# A helical minibinder on the strands of a GNAT acetyltransferase

The surface we are going to look at belongs to a GNAT family N-acetyltransferase from Paenibacillus. Its strands presented aromatic side chains beside an isoleucine and a glycine, while nearby loops offered a histidine and a leucine. A 76-residue minibinder covered this patch with its second and third helices. All the structures and binding outcomes here came from computational prediction, and none was measured.

The target sequence was: MNFTAIFNREHMDTEDLIKVINHIFETDKNKQWYWYIDNENMSLLENYYFFGYIKLIGSHGQELIIGKYLLEYDHLISWKLFLLDEKITKQLREFCSRLRNISPYAIYLPSEYDFVNDVFEAQKWKDVLKKLHKDFGDPVSAIPSMFAQKDDHWHSDGYFIDEL

The starting binder was: MSEKEEIIEFLKEFKKEVESKPYGSKEAKKLWFELHEISKAVYDYLEDNPDNPELTAKIKKLIKEIWELLKERLSQ

A model of the two together, with the target as the first chain:
């Protein structure tokens, strides 16, 4: 069960979004991030329109998936480490804050909640929030590592909303 | 040979494949995406198989080494 973050992109034009992502991740200079293109005879934007999503693939098991309404960031860091290791919590939150110009909020949840398959099937930010509230109630008010909490059962049944 | 030892041998062979590719080549870039899928599959397996933490650490270290090698190979 790994770290996942969900961001709202629904208010941005896709071409503008790609430019912002390329700037944030420095994809023209950075040896750690490459766009995955399913059909290499198509541009990145054409791949998006044809397949309904595009992916930016980072090293060490990182990916950013650009869907119709949402971005999903996945990392192979365990959800347990995100919750219990203050250094990892701060690093991942700081990384996610780089997307603040796209989304003022991030939702943190374990990968088992799998909103990825729904990204190109058109779940909006509000629909995601309604489903999470229905299934788990209110968002967890504090990340345990920031408050020295160590109960890992707590983490399998909740989600966080972070203001970026 | 245990499953974790088999994974180590697979990763060693994958590392050799990375080392065989020309710097900056399309072939090297394809291995970036392949290593991404391998990393996900291996980490999922390791989560379900928490025994033998020494081999687990060795596997994770080897995956990290191959990622660093690929970064170098794509640096051209």
């Amino acid at each position: 069960m790994n770290f996942t973050a969900i961001f709202n992109r629904e208010h941005m034009d896709t071409e503008d979004l790609i430019k912002v992502i390329n700037h944030i991740f420095e994809t023209d200079k950075n040896k750690q991030w490459y766009w995955y293109i399913d059909n290499e005879n198509m541009s990145l934007l054409e791949n998006y329109y044809f397949f309904g999503y595009i992916k930016l693939i980072g090293s060490h098991g990182q990916e950013l998936i650009i869907g119709k309404y949402l971005l999903e960031y996945d990392h192979l860091i365990s959800w347990k480490l995100f919750l219990l290791d203050e250094k990892i919590t701060k690093q991942l939150r700081e990384f996610c804050s780089r997307l603040r110009n796209i989304s003022p909020y991030a939702i943190y949840l374990p990968s088992e909640y799998d909103f990825v398959n729904d990204v190109f099937e058109a779940q909006k930010w509000k629909d995601v929030l309604k489903k999470l509230h229905k299934d788990f109630g209110d968002p967890v008010s504090a990340i345990p590592s920031m408050f020295a909490q160590k109960d890992d059962h707590w983490h399998s049944d909740g989600y966080f909303i972070d203001e970026l | 040979m245990s499953e974790k030892e088999e994974i180590i041998e697979f990763l060693k062979e994958f590392k050799k494949e990375v080392e065989s590719k020309p710097y900056g080549s399309k072939e090297a870039k394809k291995l970036w995406f392949e290593l991404h899928e391998i990393s996900k599959a291996v980490y999922d397996y390791l989560e379900d198989n928490p025994d033998n933490p020494e081999l687990t650490a060795k596997i994770k270290k080897l995956i990290k080494e191959i990622w660093e090698l690929l970064k170098e190979r794509l640096s051209q």

Each candidate carried a few replacements, chosen by a script and made in the template, meaning the best design up to that point. Replacements were always in the binder.

## The strand face and the histidine loop

Let's begin with K29Y and W32Y, both in helix 2. The binder's K29 had rested on target Y34. Its W32 had lain across target Q32, Y34, I57, G58 and S59, with a hydrogen bond to the I57 backbone. This candidate scored far below the template and could not be placed reliably. Tyrosine may have been unable to match the tryptophan's broad ring and the position of its NH, though both replacements remained suspects.

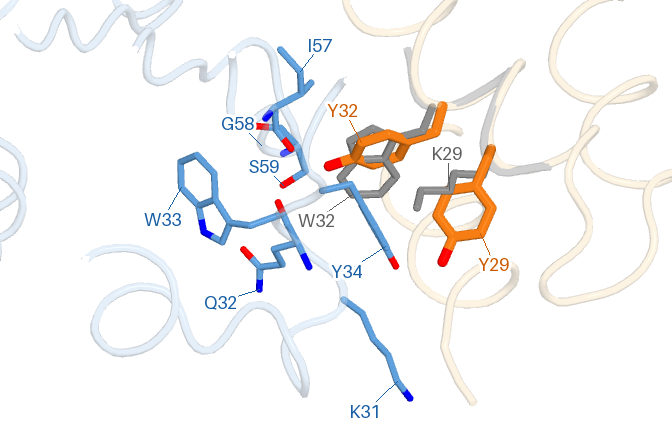
W32Y and K29Y are overlaid on the template's pose near target Q32, Y34 and I57, with old side chains gray, new ones orange and target residues blue. Throughout, dashed lines are the polar contacts of just the one model drawn; the text follows the consensus of the predictions, so the two can differ.

Next came H36Y, K64L and W67L. Binder H36 had touched target I57, G61 and E63, hydrogen-bonding to the last. In helix 3, K64 and W67 had both met target H60, and W67 also reached S59. Predicted affinity fell sharply, leaving no trustworthy pose. A bulkier ring at 36 or a smaller surface at 67 could have been responsible.

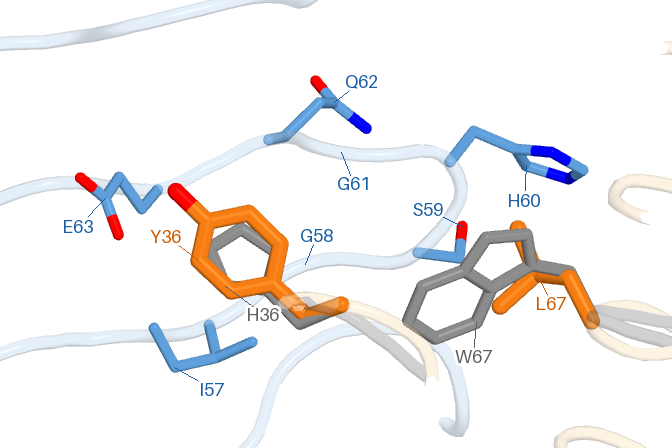
H36Y and W67L are laid onto the template's pose beside target I57, S59, H60 and E63.

The third candidate combined F33Y, Y43L and E68S. Binder F33 had nestled among target Y34, W35, Y36 and I57, Y43 had leaned on target L76, and E68 had hydrogen-bonded to target H60. The modelled interface deteriorated severely, and its geometry became uncertain. Perhaps the phenylalanine's site had no room for a hydroxyl, but two other contacts were altered too.

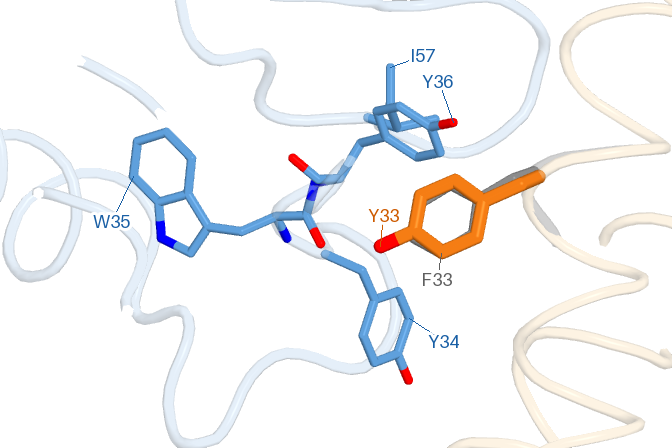
F33Y is superimposed on the template's pose among target Y34, W35, Y36 and I57.

E68L and S75E replaced that same partner of target H60, along with a serine that grazed target K31. The pair scored below the template. Binder L68 only brushed the histidine, and E75 found no lasting partner, so the lost hydrogen bond was the likeliest cause.

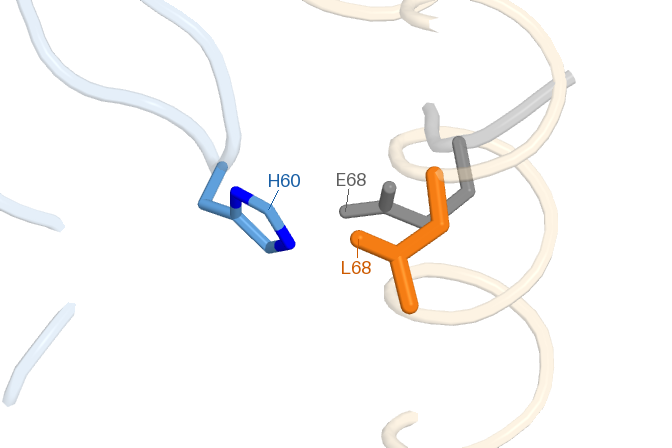
E68L is shown beside target H60.

Now take S39L, K40H and W67A. Binder S39 had skimmed target L76, K40 had formed a salt bridge with target E63, and W67 had covered target S59 and H60. There was a steep fall in predicted affinity, with no dependable pose. Histidine, short and mostly neutral, probably could not sustain the salt bridge, and alanine offered little in place of tryptophan.

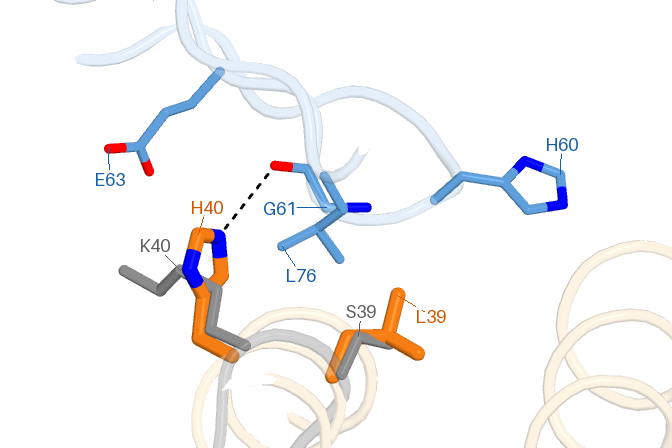
K40H and S39L appear with target H60, G61, E63 and L76.

With K29S and F33M, we returned to two side chains that had lain against target Y34. The result scored far below the template, and no placement was convincing. Serine may have been too short, or flexible methionine a poor substitute for a flat ring.

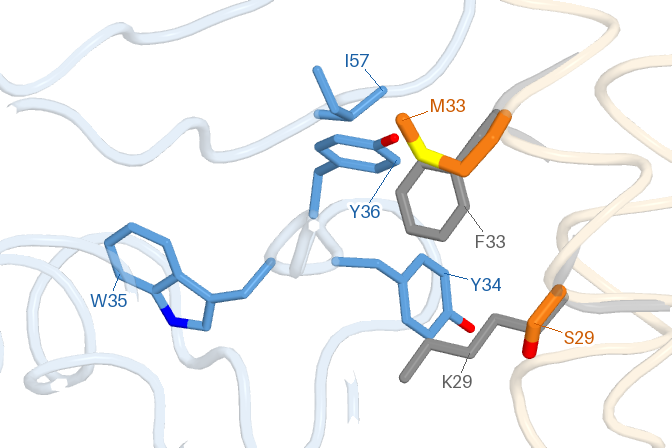
F33M and K29S are overlaid on the template's pose near target Y34, W35, Y36 and I57.

W32L and E47D changed two residues that had hydrogen-bonded to the target's backbone, at I57 and M1 respectively. Predicted affinity fell a long way, and the binder's position was unresolved. Leucine's side chain cannot donate a hydrogen bond, and aspartate may have lacked the reach to accept one.

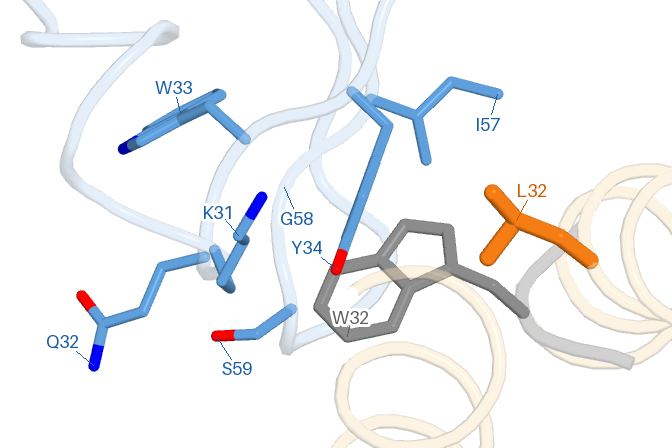
W32L is shown against target Q32, Y34, I57, G58 and S59.

Then came G24T, at a loop position without steady target contact, and K64R, where the lysine had rested on target H60. This candidate scored above the template and took its place. The arginine still met H60, and new packing appeared elsewhere: binder K40 on target L76, E68 on target H60, and K71 on target S59. The binder may have settled more closely, though neither replacement could be credited alone.

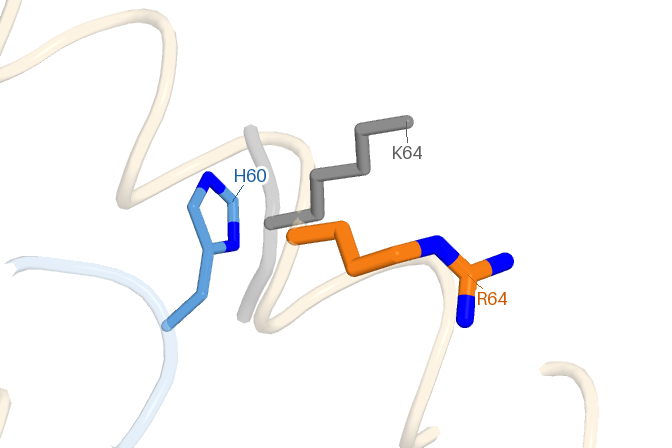
K64R appears next to target H60.

## The aromatic patch and its charged neighbors

On the template now carrying T24 and R64, the next replacements were K26R, F33H and K71E. Binder K26 had made a salt bridge with target E40, F33 had occupied the aromatic patch around target Y34, and K71 had touched target Q32 and S59. The modelled interface deteriorated greatly, leaving no contacts to trust. A polar ring in a hydrophobic site was one plausible cause, and the charge reversal at 71 another.

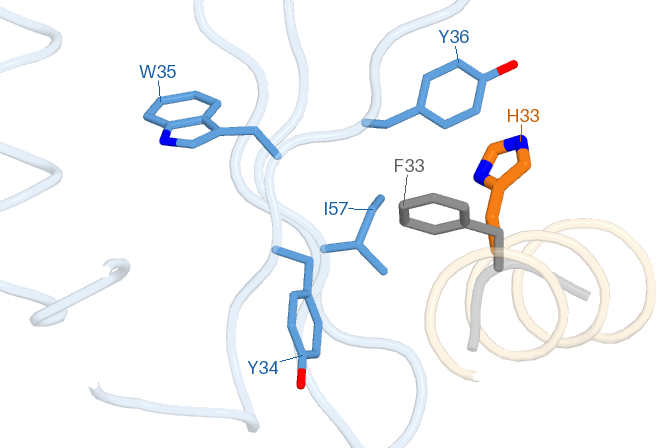
F33H is shown among target Y34, W35, Y36 and I57.

What about K40L, E47M and E68D? Binder K40 had paired with target E63 and touched L76, although it sat near the target's positive K55. Binder E47 and E68 had hydrogen-bonded to target M1 and H60. This combination scored far below the template and had no settled pose. Any relief from repulsion was apparently outweighed by the disturbed polar contacts.

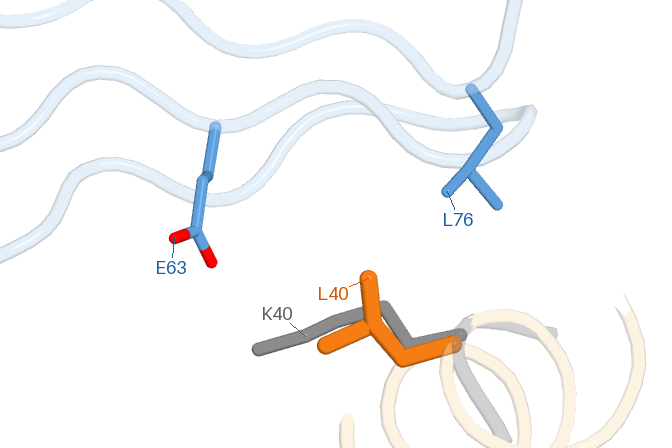
K40L is laid onto the template's pose beside target E63 and L76.

K26Y, W32L and F33L replaced the lysine paired with target E40 and both rings lying on target Y34 and I57. Predicted affinity fell heavily, and the placement was unreliable. The leucines kept the site greasy, which suggested that shape and hydrogen bonding mattered too, though the missing salt bridge may have contributed.

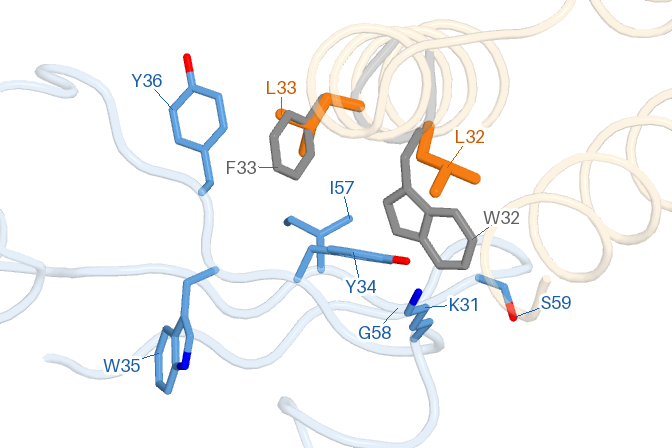
W32L and F33L are superimposed on the template's pose near target Y34, W35, Y36 and I57.

The following candidate carried W32V, K40W and E47F, at positions that had engaged the target's I57 backbone, E63 side chain and M1 backbone. It scored far below the template, with no clear binding arrangement. Added aromatic bulk seemingly could not make up for those interactions and the shrunken side chain at 32.

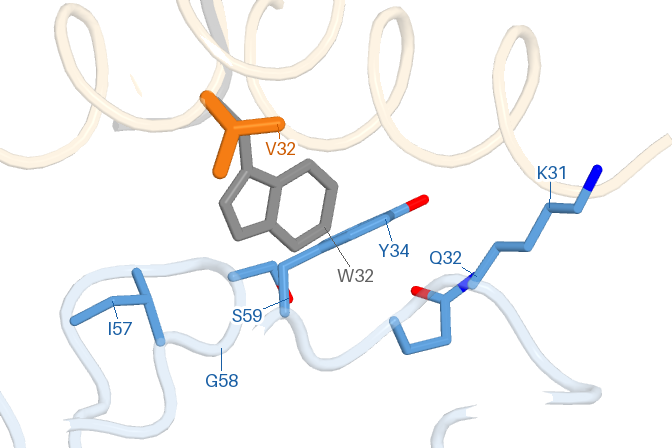
W32V is overlaid on the template's pose against target Q32, Y34, I57 and G58.

K40Q, E47L and E68H revisited the binder's partners for target E63, M1 and H60. The modelled interface deteriorated badly, and the pose was in doubt. Glutamine and histidine can both hydrogen-bond, so the original charges or geometry may have mattered, as may the bond forfeited at 47.

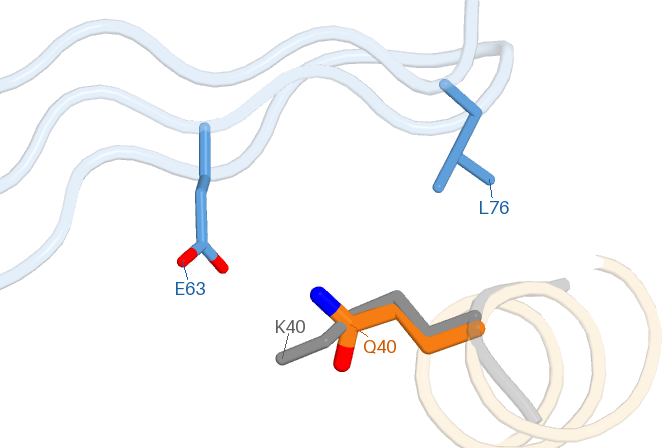
K40Q is laid onto the template's pose near target E63 and L76.

Consider next K26M, F33Y and L74Q. Binder K26 had paired with target E40, while F33 and L74 had both pressed on target Y34. The fall in predicted affinity was large, and no credible pose emerged. Adding polar groups around that tyrosine and removing a salt bridge could each have been costly.

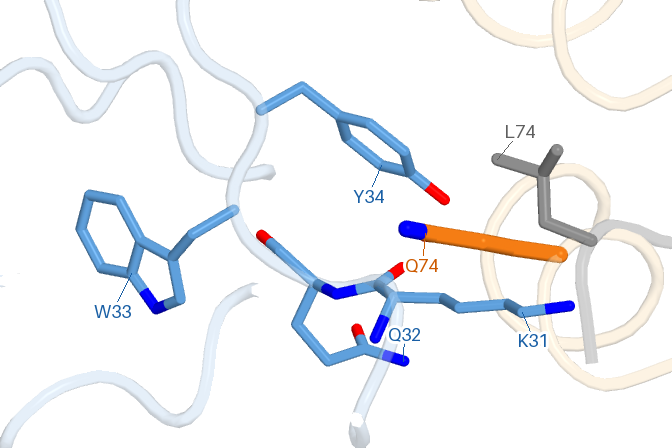
L74Q is superimposed on the template's pose beside target K31, Q32, W33 and Y34.

## Along the binder's third helix

That brings us to A28L, R64Y and S75D. Binder A28 had made no steady contact, R64 had lain on target H60, and S75 had grazed target Q32. Predicted affinity rose, and all three replacements entered the template. Binder Y64 packed against H60, H36 gained contact with target Q62, and neither L28 nor D75 held on to the target. An aromatic ring plausibly suited the histidine, although indirect effects of the other two could not be excluded.

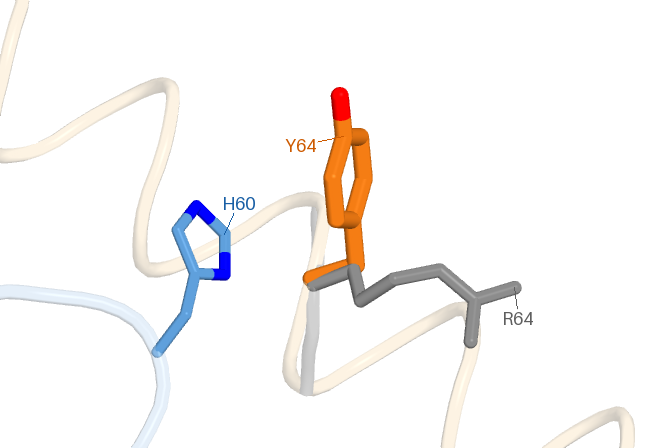
R64Y is shown with target H60.

E47L and L74I followed, where the glutamate had bonded to the target's M1 backbone and the leucine had rested on target Y34. This candidate scored below the template. Binder I74 kept Y34 and added target K31, but L47 hardly reached M1. The missing hydrogen bond seemed the better explanation.

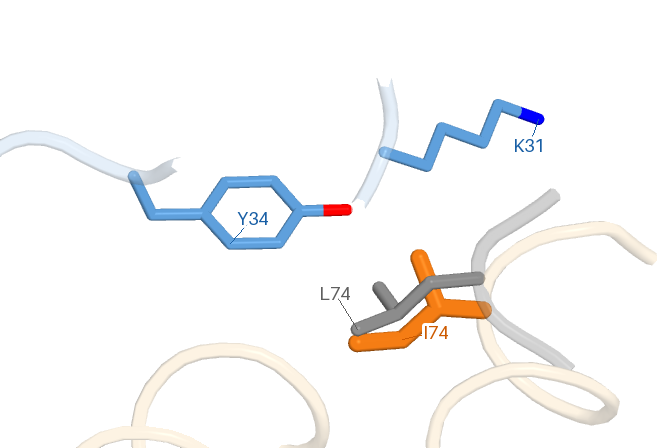
L74I appears beside target K31 and Y34.

K71N and L74Q changed the lysine lying on target Q32 and S59 and the leucine on target Y34. Here the modelled interface deteriorated sharply. Binder N71 retained only Q32, while Q74 touched target K31 and Y34 and even hydrogen-bonded to the tyrosine. Elsewhere, however, W32 lost its bond to target I57, F33 lost target W35, and H36 lost target Q62. A new hydrogen bond at the edge apparently did not compensate for a loosened center.

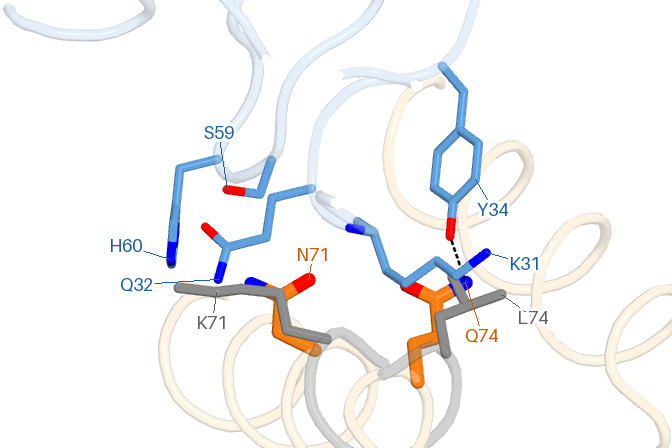
K71N and L74Q are shown with target K31, Q32, Y34, S59 and H60.

Another candidate introduced K29I, L62I and K71I. Binder K29 had touched target Y34, L62 had no steady target contact, and K71 had met target Q32 and S59. The modelled interface improved, and this became the template. Both I29 and I71 kept the lysines' partners, while I62 stayed out of the interface. The lysines had probably served mainly as hydrocarbon surfaces, but the unchanged contacts did not explain the gain.

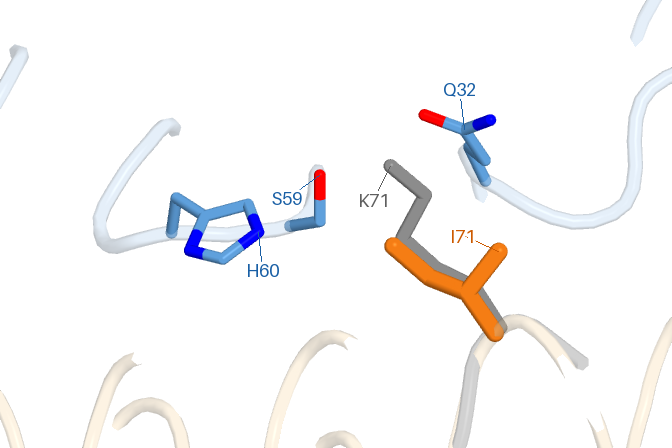
K71I is shown near target Q32, S59 and H60.

## The interface as a whole

That last candidate was the best overall, scoring far above the starting binder with a confidently predicted interface. It carried G24T, A28L, K29I, L62I, K64Y (by way of arginine), K71I and S75D.

Its sequence was: MSEKEEIIEFLKEFKKEVESKPYTSKELIKLWFELHEISKAVYDYLEDNPDNPELTAKIKKIIYEIWELLIERLDQ

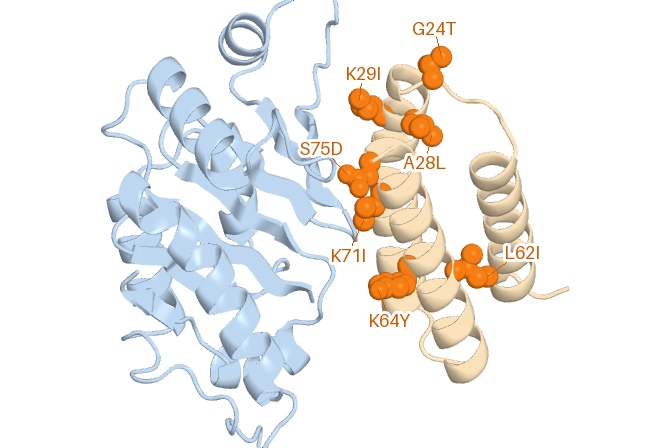
The whole final complex is shown with the target pale blue, the binder pale orange and side chains that differ from the start as orange spheres.

So what did this target want from a binder? Since replacements always came in groups, the answer at any one position is an inference. At the center, the predictions favored tryptophan at 32, which finally hydrogen-bonded to the target backbone at both I57 and G58, and phenylalanine at 33 against target Y34, W35, Y36 and I57. Further along helix 2, they favored keeping H36 and a positive K40 for target E63, Y43 for target L76, and E47 for the target's M1 backbone.

Around target H60, the preferred binder residues were aromatic Y64 and W67 with a hydrogen-bonding E68. Hydrophobic side chains suited the rim, with I29 and L74 on target Y34 and I71 on target Q32 and S59. The predictions went against candidates that shrank the central rings or made them more polar, put short polar residues at 29 or 71 or glutamine at 74, or traded the charged contacts at 40, 47 and 68 for hydrophobic bulk.